Student: The target is a DUF2218 domain-containing protein from Corynebacterium, possibly just one domain of it: MLYSHALVLTQRPARYGKQMAAHFAHKLETSWDGEMGTLLFVGRGKDCDDPRFAYEGTAVVTMTCVEQGLDIVIDAPEELLSRFEGVVVRHLVRFGASEDLAVTFEQKQRAE

The starting nanobody, numbered sequentially along its chain, is: EVQLVESGGGLVQPGGSLRLSCAASGSLHRVVLSAWYRQAPGKGRELVAGILSAGKKVYADSVKGRFTISRDNAKNTLYLQMNSLRPEDTAVYYCAFYDHPARRPLVESYWGQGTLVTVSS

Here is the predicted structure of the unmutated complex.
């Protein structure tokens, strides 16, 4: 099963994790505890009037503060991975523009 | 390795109730989401209900007021109480745990094999 992974190098991982959770809290179920958080993207079907939810399936984005920065995992149906990589990249690059934050995802197979 | 075993599925008439159980065995460390998904024939897998860290519960609009998710931490078991069942609830139901293991930096997802719920007269 594929997942997407990025390690975002920064001295401020908690700031960006909190900012991501706060940004999406009005539209999604989110959590942030100071070190780890989740964004829960639930599709409402391809016929949904709101294009932000016009897809099938669910993406679970987890963000974890680690020594080198912010570790991000996207668990989603394979056809949605690139979509939510894009969502995360666009928001974090904008939020981290002052330090030229770079976000690069790799798609990986889970062991088992 | 974490193993998830669902039970409680079956055939029930519209308006009936079922309680699904998902027993987790193995080493879970810090669960960030525990959830029930379902997949009807020919459709994608959809989130039915979930418990986020710190206990926040979420429900699909189609099941709100009818389904209740709960977790027994002592037994490491996730439940879904399904009341007022409808034919459109017919699906294979899967439990999933998203866990941050103690010895690895990445969140892992674990899935059960599924339990069939059929709502039909």
């Amino acid at each position: 099963m594929l997942y997407s992974h990025a390690l975002v190098l920064t001295q401020r991982p908690a700031r960006y994790g909190k900012q991501m959770a706060a940004h999406f809290a009005h539209k999604l179920e989110t959590s942030w505890d100071g070190e780890m958080g989740t964004l829960l993207f639930v599709g409402r079907g391809k016929d949904c009037d709101d294009p932000r939810f016009a897809y099938e399936g669910t993406a679970v984005v987890t963000m974890t503060c680690v020594e080198q920065g912010l570790d991000i995992v996207i668990d989603a149906p394979e056809e949605l991975l690139s979509r939510f990589e894009g969502v995360v990249v666009r928001h974090l690059v904008r939020f981290g523009a002052s330090e030229d934050l770079a976000v690069t995802f790799e798609q990986k197979q889970r062991a088992e | 390795e974490v193993q998830l075993v669902e039970s409680g599925g079956g055939l029930v008439q519209p308006g009936g109730s079922l309680r699904l159980s998902c027993a987790a065995s193995g080493s879970l460390h810090r669960v960030v989401l525990s959830a029930w998904y379902r997949q009807a024939p020919g459709k994608g897998r959809e989130l039915v209900a979930g418990i986020l860290s710190a206990g926040k519960k979420v429900y699909a609009d189609s099941v709100k007021g009818r389904f209740t998710i709960s977790r027994d931490n002592a037994k490491n078991t996730l439940y879904l109480q399904m009341n007022s069942l409808r034919p459109e609830d017919t699906a294979v139901y899967y439990c999933a745990f998203y866990d941050h293991p103690a010895r690895r930096p990445l969140v892992e997802s674990y899935w059960g094999q599924g339990t069939l719920v059929t709502v039909s007269s």

Tutor: All structures and effects on binding here are computed predictions, not measurements.

Student: What does Leu52Phe/Ala54Asp do in the binder's CDR2?

Tutor: The model finds this variant more likely to bind, and it becomes the current lead. Leu52 rests against the target's Thr38, while the larger Phe52 also reaches Glu29, Ser31 and Leu40. Neither Ala54 nor Asp54 holds a steady contact. Broader coverage of the target's strands may explain the gain, but the two changes come together, so neither can take the credit.

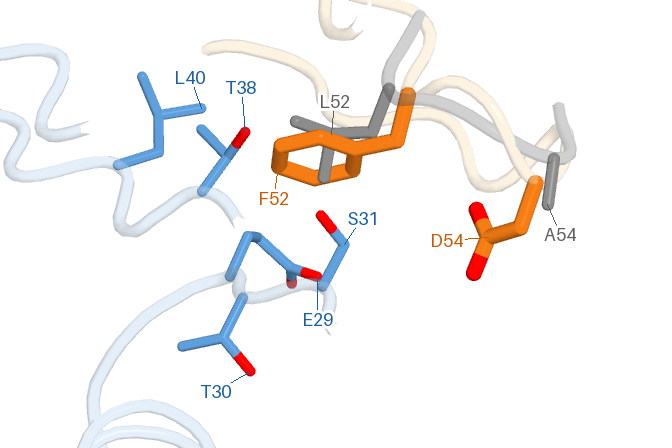
Leu52Phe/Ala54Asp beside target Glu29, Ser31, Thr38 and Leu40, with old side chains in gray, new ones in orange and target residues in blue. Throughout, dashed lines are the polar contacts of just the one model drawn; the text counts only contacts that most of the models share.

Student: And Ser109Asn, in CDR3?

Tutor: It is about as likely to bind, by the model, so the current lead stays. Ser109 hydrogen-bonds to the target's Asp75. Asn109 keeps that bond and also lies against and bonds to the target's Arg110, with no evident benefit. Either neutral polar side chain seems acceptable here.

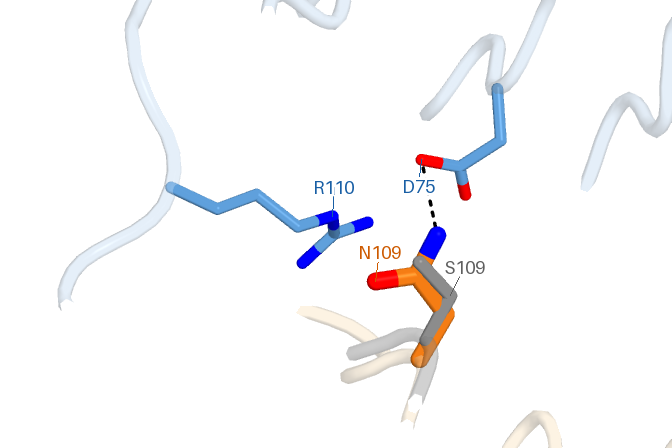
Ser109Asn with target Asp75 and Arg110.

Student: What about Tyr98Met/Arg104Leu, both in CDR3?

Tutor: The model rates it far less likely to bind. Met98 touches the target's Val60 and Asp75, as Tyr98 does, and position 104 has no steady contact either way. The binder's framework Tyr37 loses the target's Thr58, though contacts appear elsewhere with target Thr62, Val73 and Arg110. These shifts don't readily explain so large a drop.

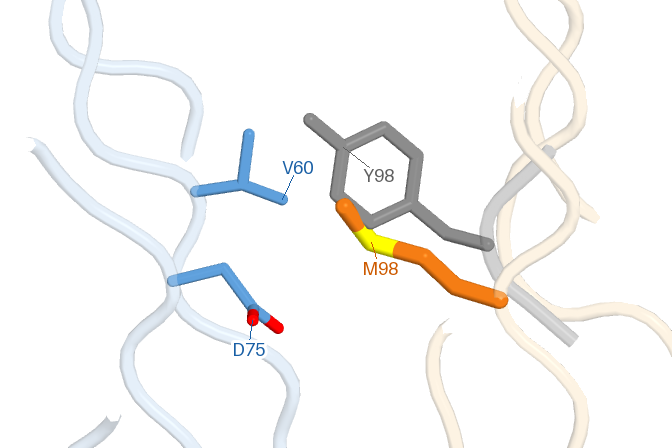
Tyr98Met with target Val60 and Asp75.

Student: What happens with Tyr98Leu alone?

Tutor: This too is far less likely to bind, by the model. Leu98 keeps the target's Val60 but not Asp75. The binder's Tyr37 again loses Thr58, and its Glu108 loses a salt bridge to the target's Arg110. Since both replacements are hydrophobic, I infer that tyrosine's flat ring or its hydroxyl matters, perhaps by supporting neighbouring contacts.

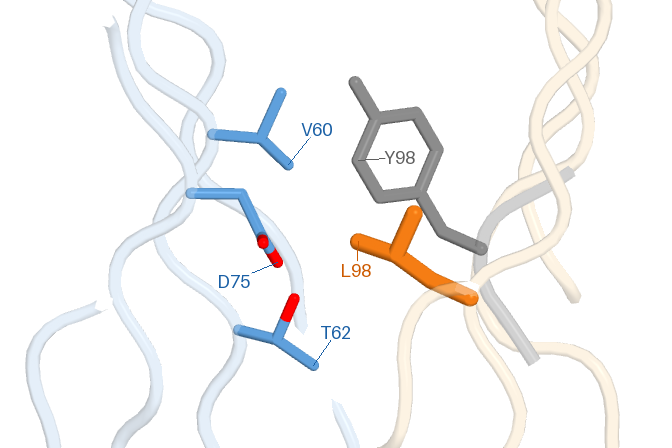
Tyr98Leu with target Val60, Thr62 and Asp75.

Student: How does Leu106Val fare in CDR3?

Tutor: By the model, it is more likely to bind, and it becomes the current lead. In the previous lead, Leu106 lies against the target's His5, whereas Val106 meets both Tyr3 and His5. A shorter, branched side chain may sit more neatly against these rings.

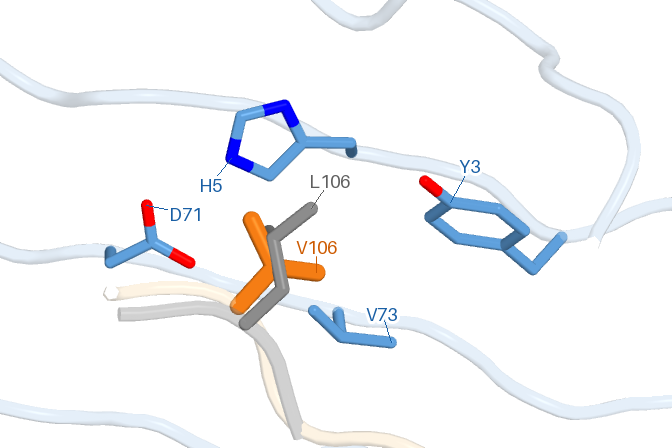
Leu106Val with target Tyr3, His5, Asp71 and Val73.

Student: And Glu108Val, further along that loop?

Tutor: That variant is less likely to bind, the model says. Glu108 forms a salt bridge with the target's Arg110, which the uncharged valine only grazes. The binder's Leu47 and Val58 also lose hold of target Thr58 and Leu40, respectively. The missing charge pair is the likeliest cause.

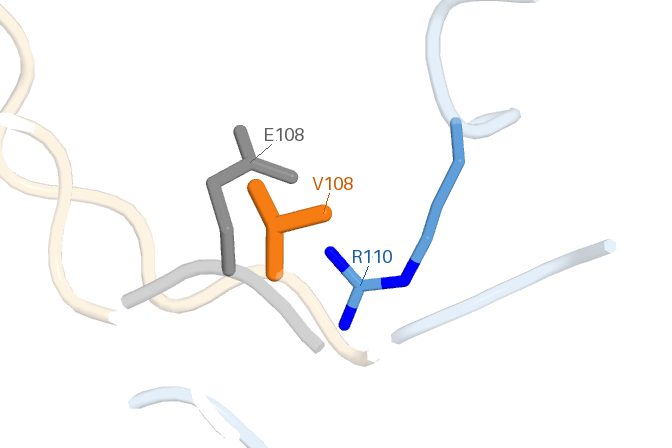
Glu108Val with target Arg110.

Student: What about a larger residue there, Glu108Phe?

Tutor: The model judges it far less likely to bind. The ring makes little contact with the target's Arg110, and the salt bridge is gone. The binder's Val107 also loses its backbone hydrogen bond to Arg110, and Val106 leaves the target's His5. Both substitutions suggest that hydrophobic bulk cannot stand in for the acid.

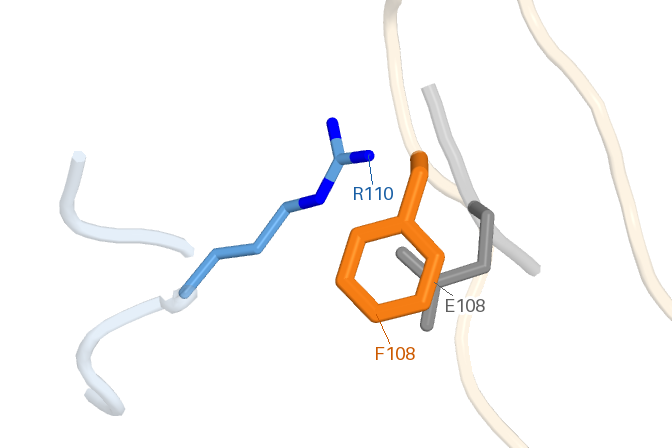
Glu108Phe with target Arg110.

Student: What comes of Phe52Leu/Pro105Gly, in CDR2 and CDR3?

Tutor: It is about as likely to bind, by the model, and is not carried forward. Leu52 keeps the target's Glu29, Ser31 and Thr38 but gives up Leu40. Pro105 skims target Val66 and Asp71, and Gly105 skims only Asp71. Elsewhere the binder's Val32 gains target Thr62, while Tyr37 loses Thr58 and Ser109 its bond to Asp75. Phenylalanine thus looks dispensable in this setting, although the two changes could offset each other.

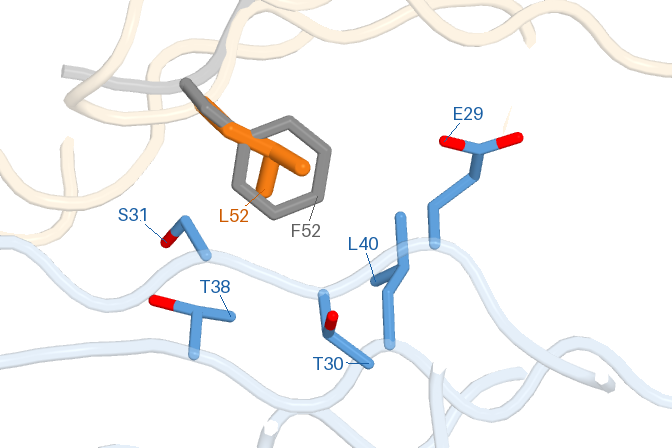
Phe52Leu with target Glu29, Ser31, Thr38 and Leu40.

Student: And Val107Ile, in CDR3?

Tutor: The model makes it less likely to bind. Like valine, Ile107 touches the target's Thr62 and bonds through its backbone to Arg110, and it adds contact with Val73. The contacts don't explain the decline, though space may be tight here.

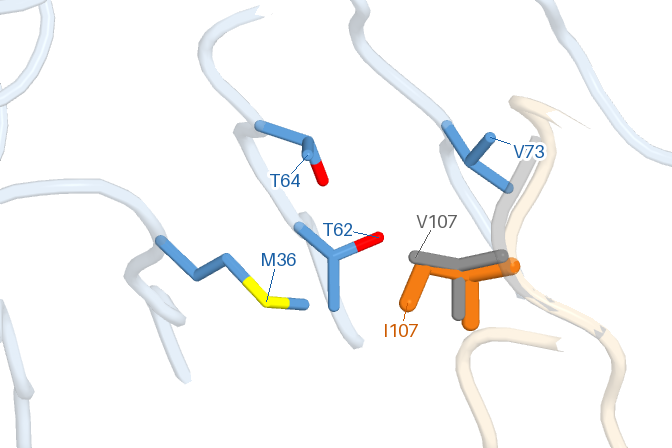
Val107Ile with target Thr62, Thr64 and Val73.

Student: What does Arg30Tyr/His100Val do, in CDR1 and CDR3?

Tutor: This pair is far less likely to bind, by the model. Arg30 forms salt bridges with the target's Asp33 and Glu35, whereas Tyr30 offers a hydrogen bond to Asp33. Val100 loses histidine's contact with target Thr64. Both positions still touch target Met36. Removing a positive charge beside an acidic loop is a plausible cost, but so is shortening position 100.

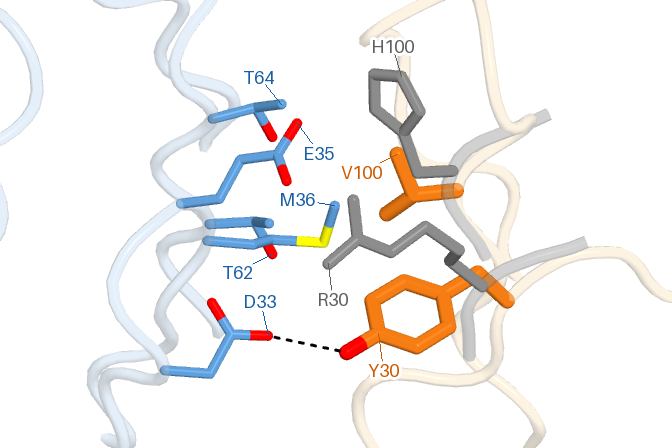
Arg30Tyr/His100Val with target Asp33, Glu35, Met36 and Thr64.

Student: How about Ser109Asp?

Tutor: By the model, it is far less likely to bind. In the current lead, Ser109 hydrogen-bonds to the target's Asp75 and Arg110. Asp109 gains a salt bridge to Arg110 but puts its negative charge close to Asp75. Since the similarly sized, neutral asparagine is tolerated, repulsion probably outweighs the new bridge.

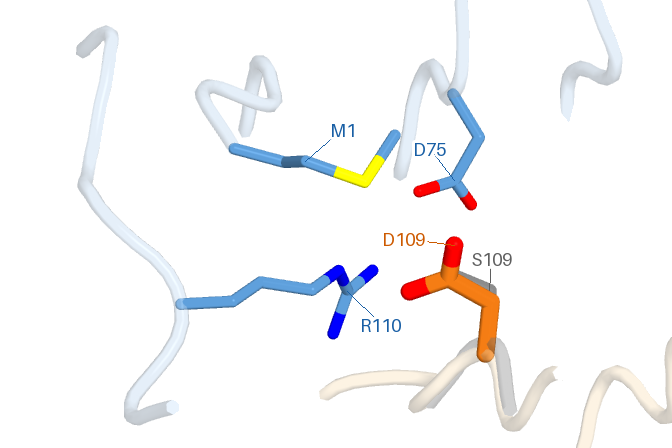
Ser109Asp with target Asp75 and Arg110.

Student: And Val58Pro, in CDR2?

Tutor: It is more likely to bind, according to the model, and becomes the current lead. Pro58 touches the same target residues as valine, Glu29 and Leu40. Nearby, the binder's Ser53 and Asp54 gain hydrogen bonds to target Asp33 and Ser31, respectively, and its Val32 reaches Thr62. In exchange, Arg30 loses its bridge to Asp33, Tyr37 loses Thr58, and Leu47 loses Leu40. Proline restricts the backbone, so it may hold CDR2 in a shape suited to those new bonds.

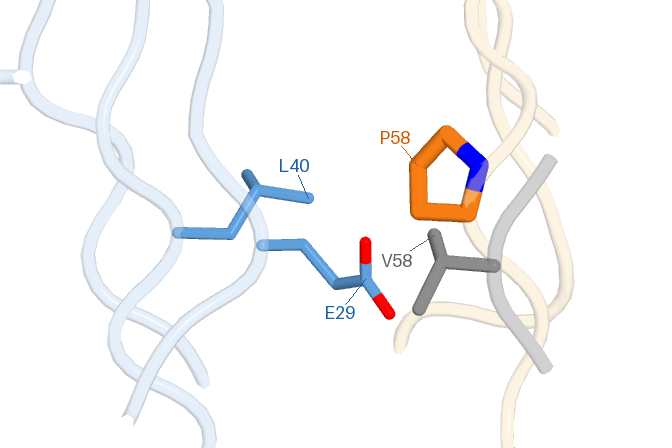
Val58Pro with target Glu29 and Leu40.

Student: What about Val32Gln/Leu33Ala, in CDR1?

Tutor: The model considers it far less likely to bind. Gln32 keeps the target's Met36 but trades contact with Thr62 for hydrogen bonds to Thr64 and the backbone of Gly37 and Met63. Ala33 loses leucine's contact with target Val60 and merely brushes Thr38. The binder's Asp54 also loses its bond to Ser31. The new polar contacts apparently cannot replace the hydrophobic fit, though either change could be responsible.

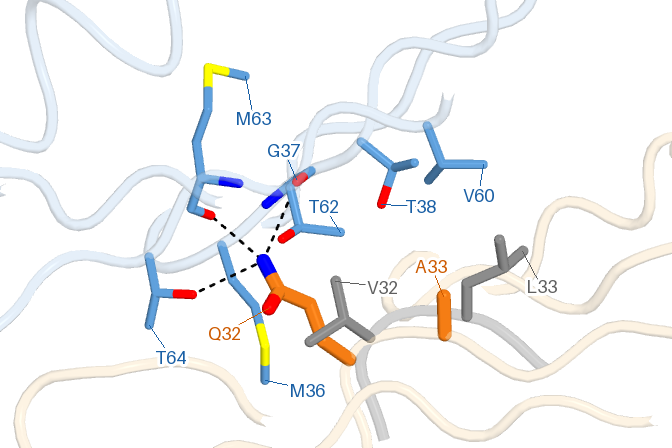
Val32Gln/Leu33Ala with target Met36, Gly37, Thr38, Val60, Thr62, Met63 and Thr64.

Student: And Ser53His/Val107His, in CDR2 and CDR3?

Tutor: Far less likely to bind, by the model. His53 keeps serine's bond to the target's Asp33 and adds Ser31 and Met36, while the binder's Asp54 stops resting against Ser31 and Asp33. His107 keeps the backbone bond to target Arg110 and exchanges contact with Val73 for hydrogen bonds to Thr62 and Thr64. The added bonds don't explain the drop. Crowding would fit the isoleucine result at 107, but His53 may contribute too.

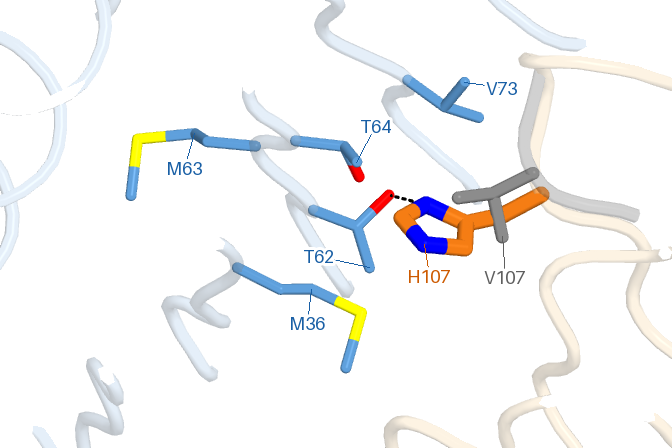
Val107His with target Thr62, Thr64 and Val73.

Student: What does Ser53Asp/Val106Pro do?

Tutor: The model finds it less likely to bind. Asp53 replaces a hydrogen bond to the target's Asp33 with a close approach of like charges, and the binder's Asp54 loses its bond to Ser31. Pro106 keeps target Tyr3 but loses His5. Either change could account for the decline, which comes even though the binder's Arg30 regains its bridge to Asp33.

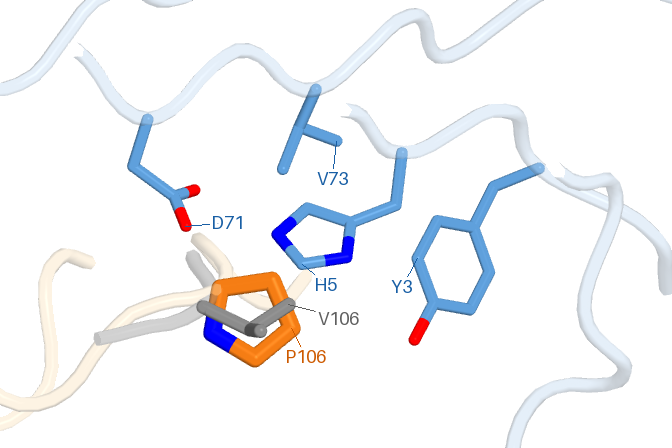
Val106Pro with target Tyr3 and His5.

Student: And Arg30Leu/Phe52Tyr?

Tutor: By the model, this variant is far less likely to bind. In the current lead, Arg30 pairs with the target's Glu35 and touches Met36, while Phe52 covers Glu29, Thr30, Ser31, Thr38 and Leu40. The variant cannot be placed reliably on the target, so its contacts are unknown. Both variants lacking Arg30 fare badly, which suggests its charge matters, but each carries a second change.

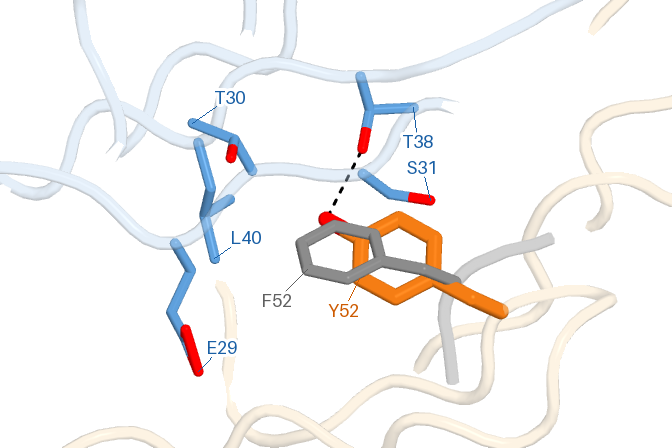
Phe52Tyr with target Glu29, Thr30, Ser31, Thr38 and Leu40.

Student: What about Val31Ile/His100Lys, in CDR1 and CDR3?

Tutor: It is more likely to bind, by the model, and becomes the current lead. Ile31, like valine, only grazes the target's Met36, and Lys100 lies against Thr64 as histidine does. The binder's Ser109 now also rests against target Arg110. Such similar contacts leave the gain unexplained, and neither change is isolated.

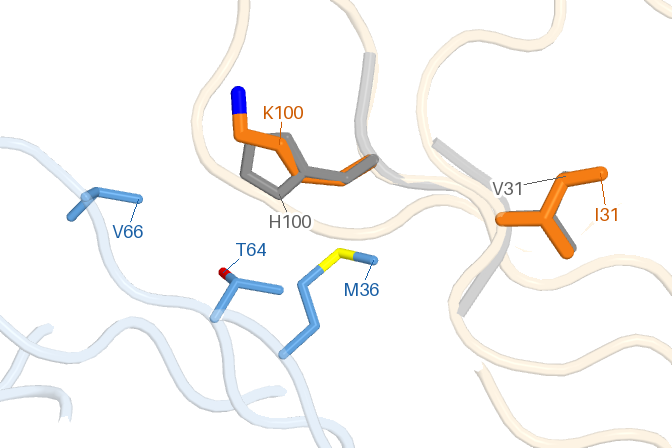
Val31Ile/His100Lys with target Met36, Thr64 and Val66.

Student: Which design is best overall?

Tutor: That last variant, which carries Val31Ile/Leu52Phe/Ala54Asp/Val58Pro/His100Lys/Leu106Val. The model is confident in its interface and rates it far more likely to bind than the starting nanobody.

Its sequence is: EVQLVESGGGLVQPGGSLRLSCAASGSLHRIVLSAWYRQAPGKGRELVAGIFSDGKKPYADSVKGRFTISRDNAKNTLYLQMNSLRPEDTAVYYCAFYDKPARRPVVESYWGQGTLVTVSS

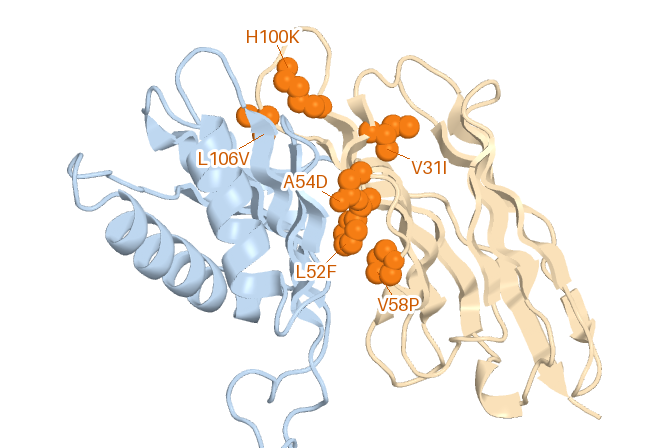
The whole final complex, with the target in pale blue, the binder in pale orange and side chains that differ from the start as orange spheres.

Student: So what does this target want from a binder?

Tutor: The predictions favor a close, largely hydrophobic fit across its strands, with complementary charges around it. In CDR3, they favor Tyr98 against target Val60 and Asp75, and compact valines at 106, against Tyr3 and His5, and 107, against Thr62. The target's Arg110 is best met by Glu108, the backbone of Val107 and a neutral polar residue at 109.

In CDR2, they favor Pro58 beside target Glu29 and Leu40, and phenylalanine, or perhaps leucine, at 52 over Thr38. Ser53 and Asp54 supply hydrogen bonds to target Asp33 and Ser31, and Lys56 bonds to the backbone of Thr30.

With less certainty, since the evidence comes from paired changes, they favor Arg30 by the target's acidic loop, hydrophobic Val32 and Leu33 over Met36, Thr62 and Val60, and lysine or histidine at 100, reaching Thr64.

The predictions argue against aliphatic replacements for Tyr98, hydrophobic residues at 108, larger residues at 107, and an acid facing the target's Asp75 or, probably, Asp33. Extra contacts alone are no sign that a design is more likely to bind.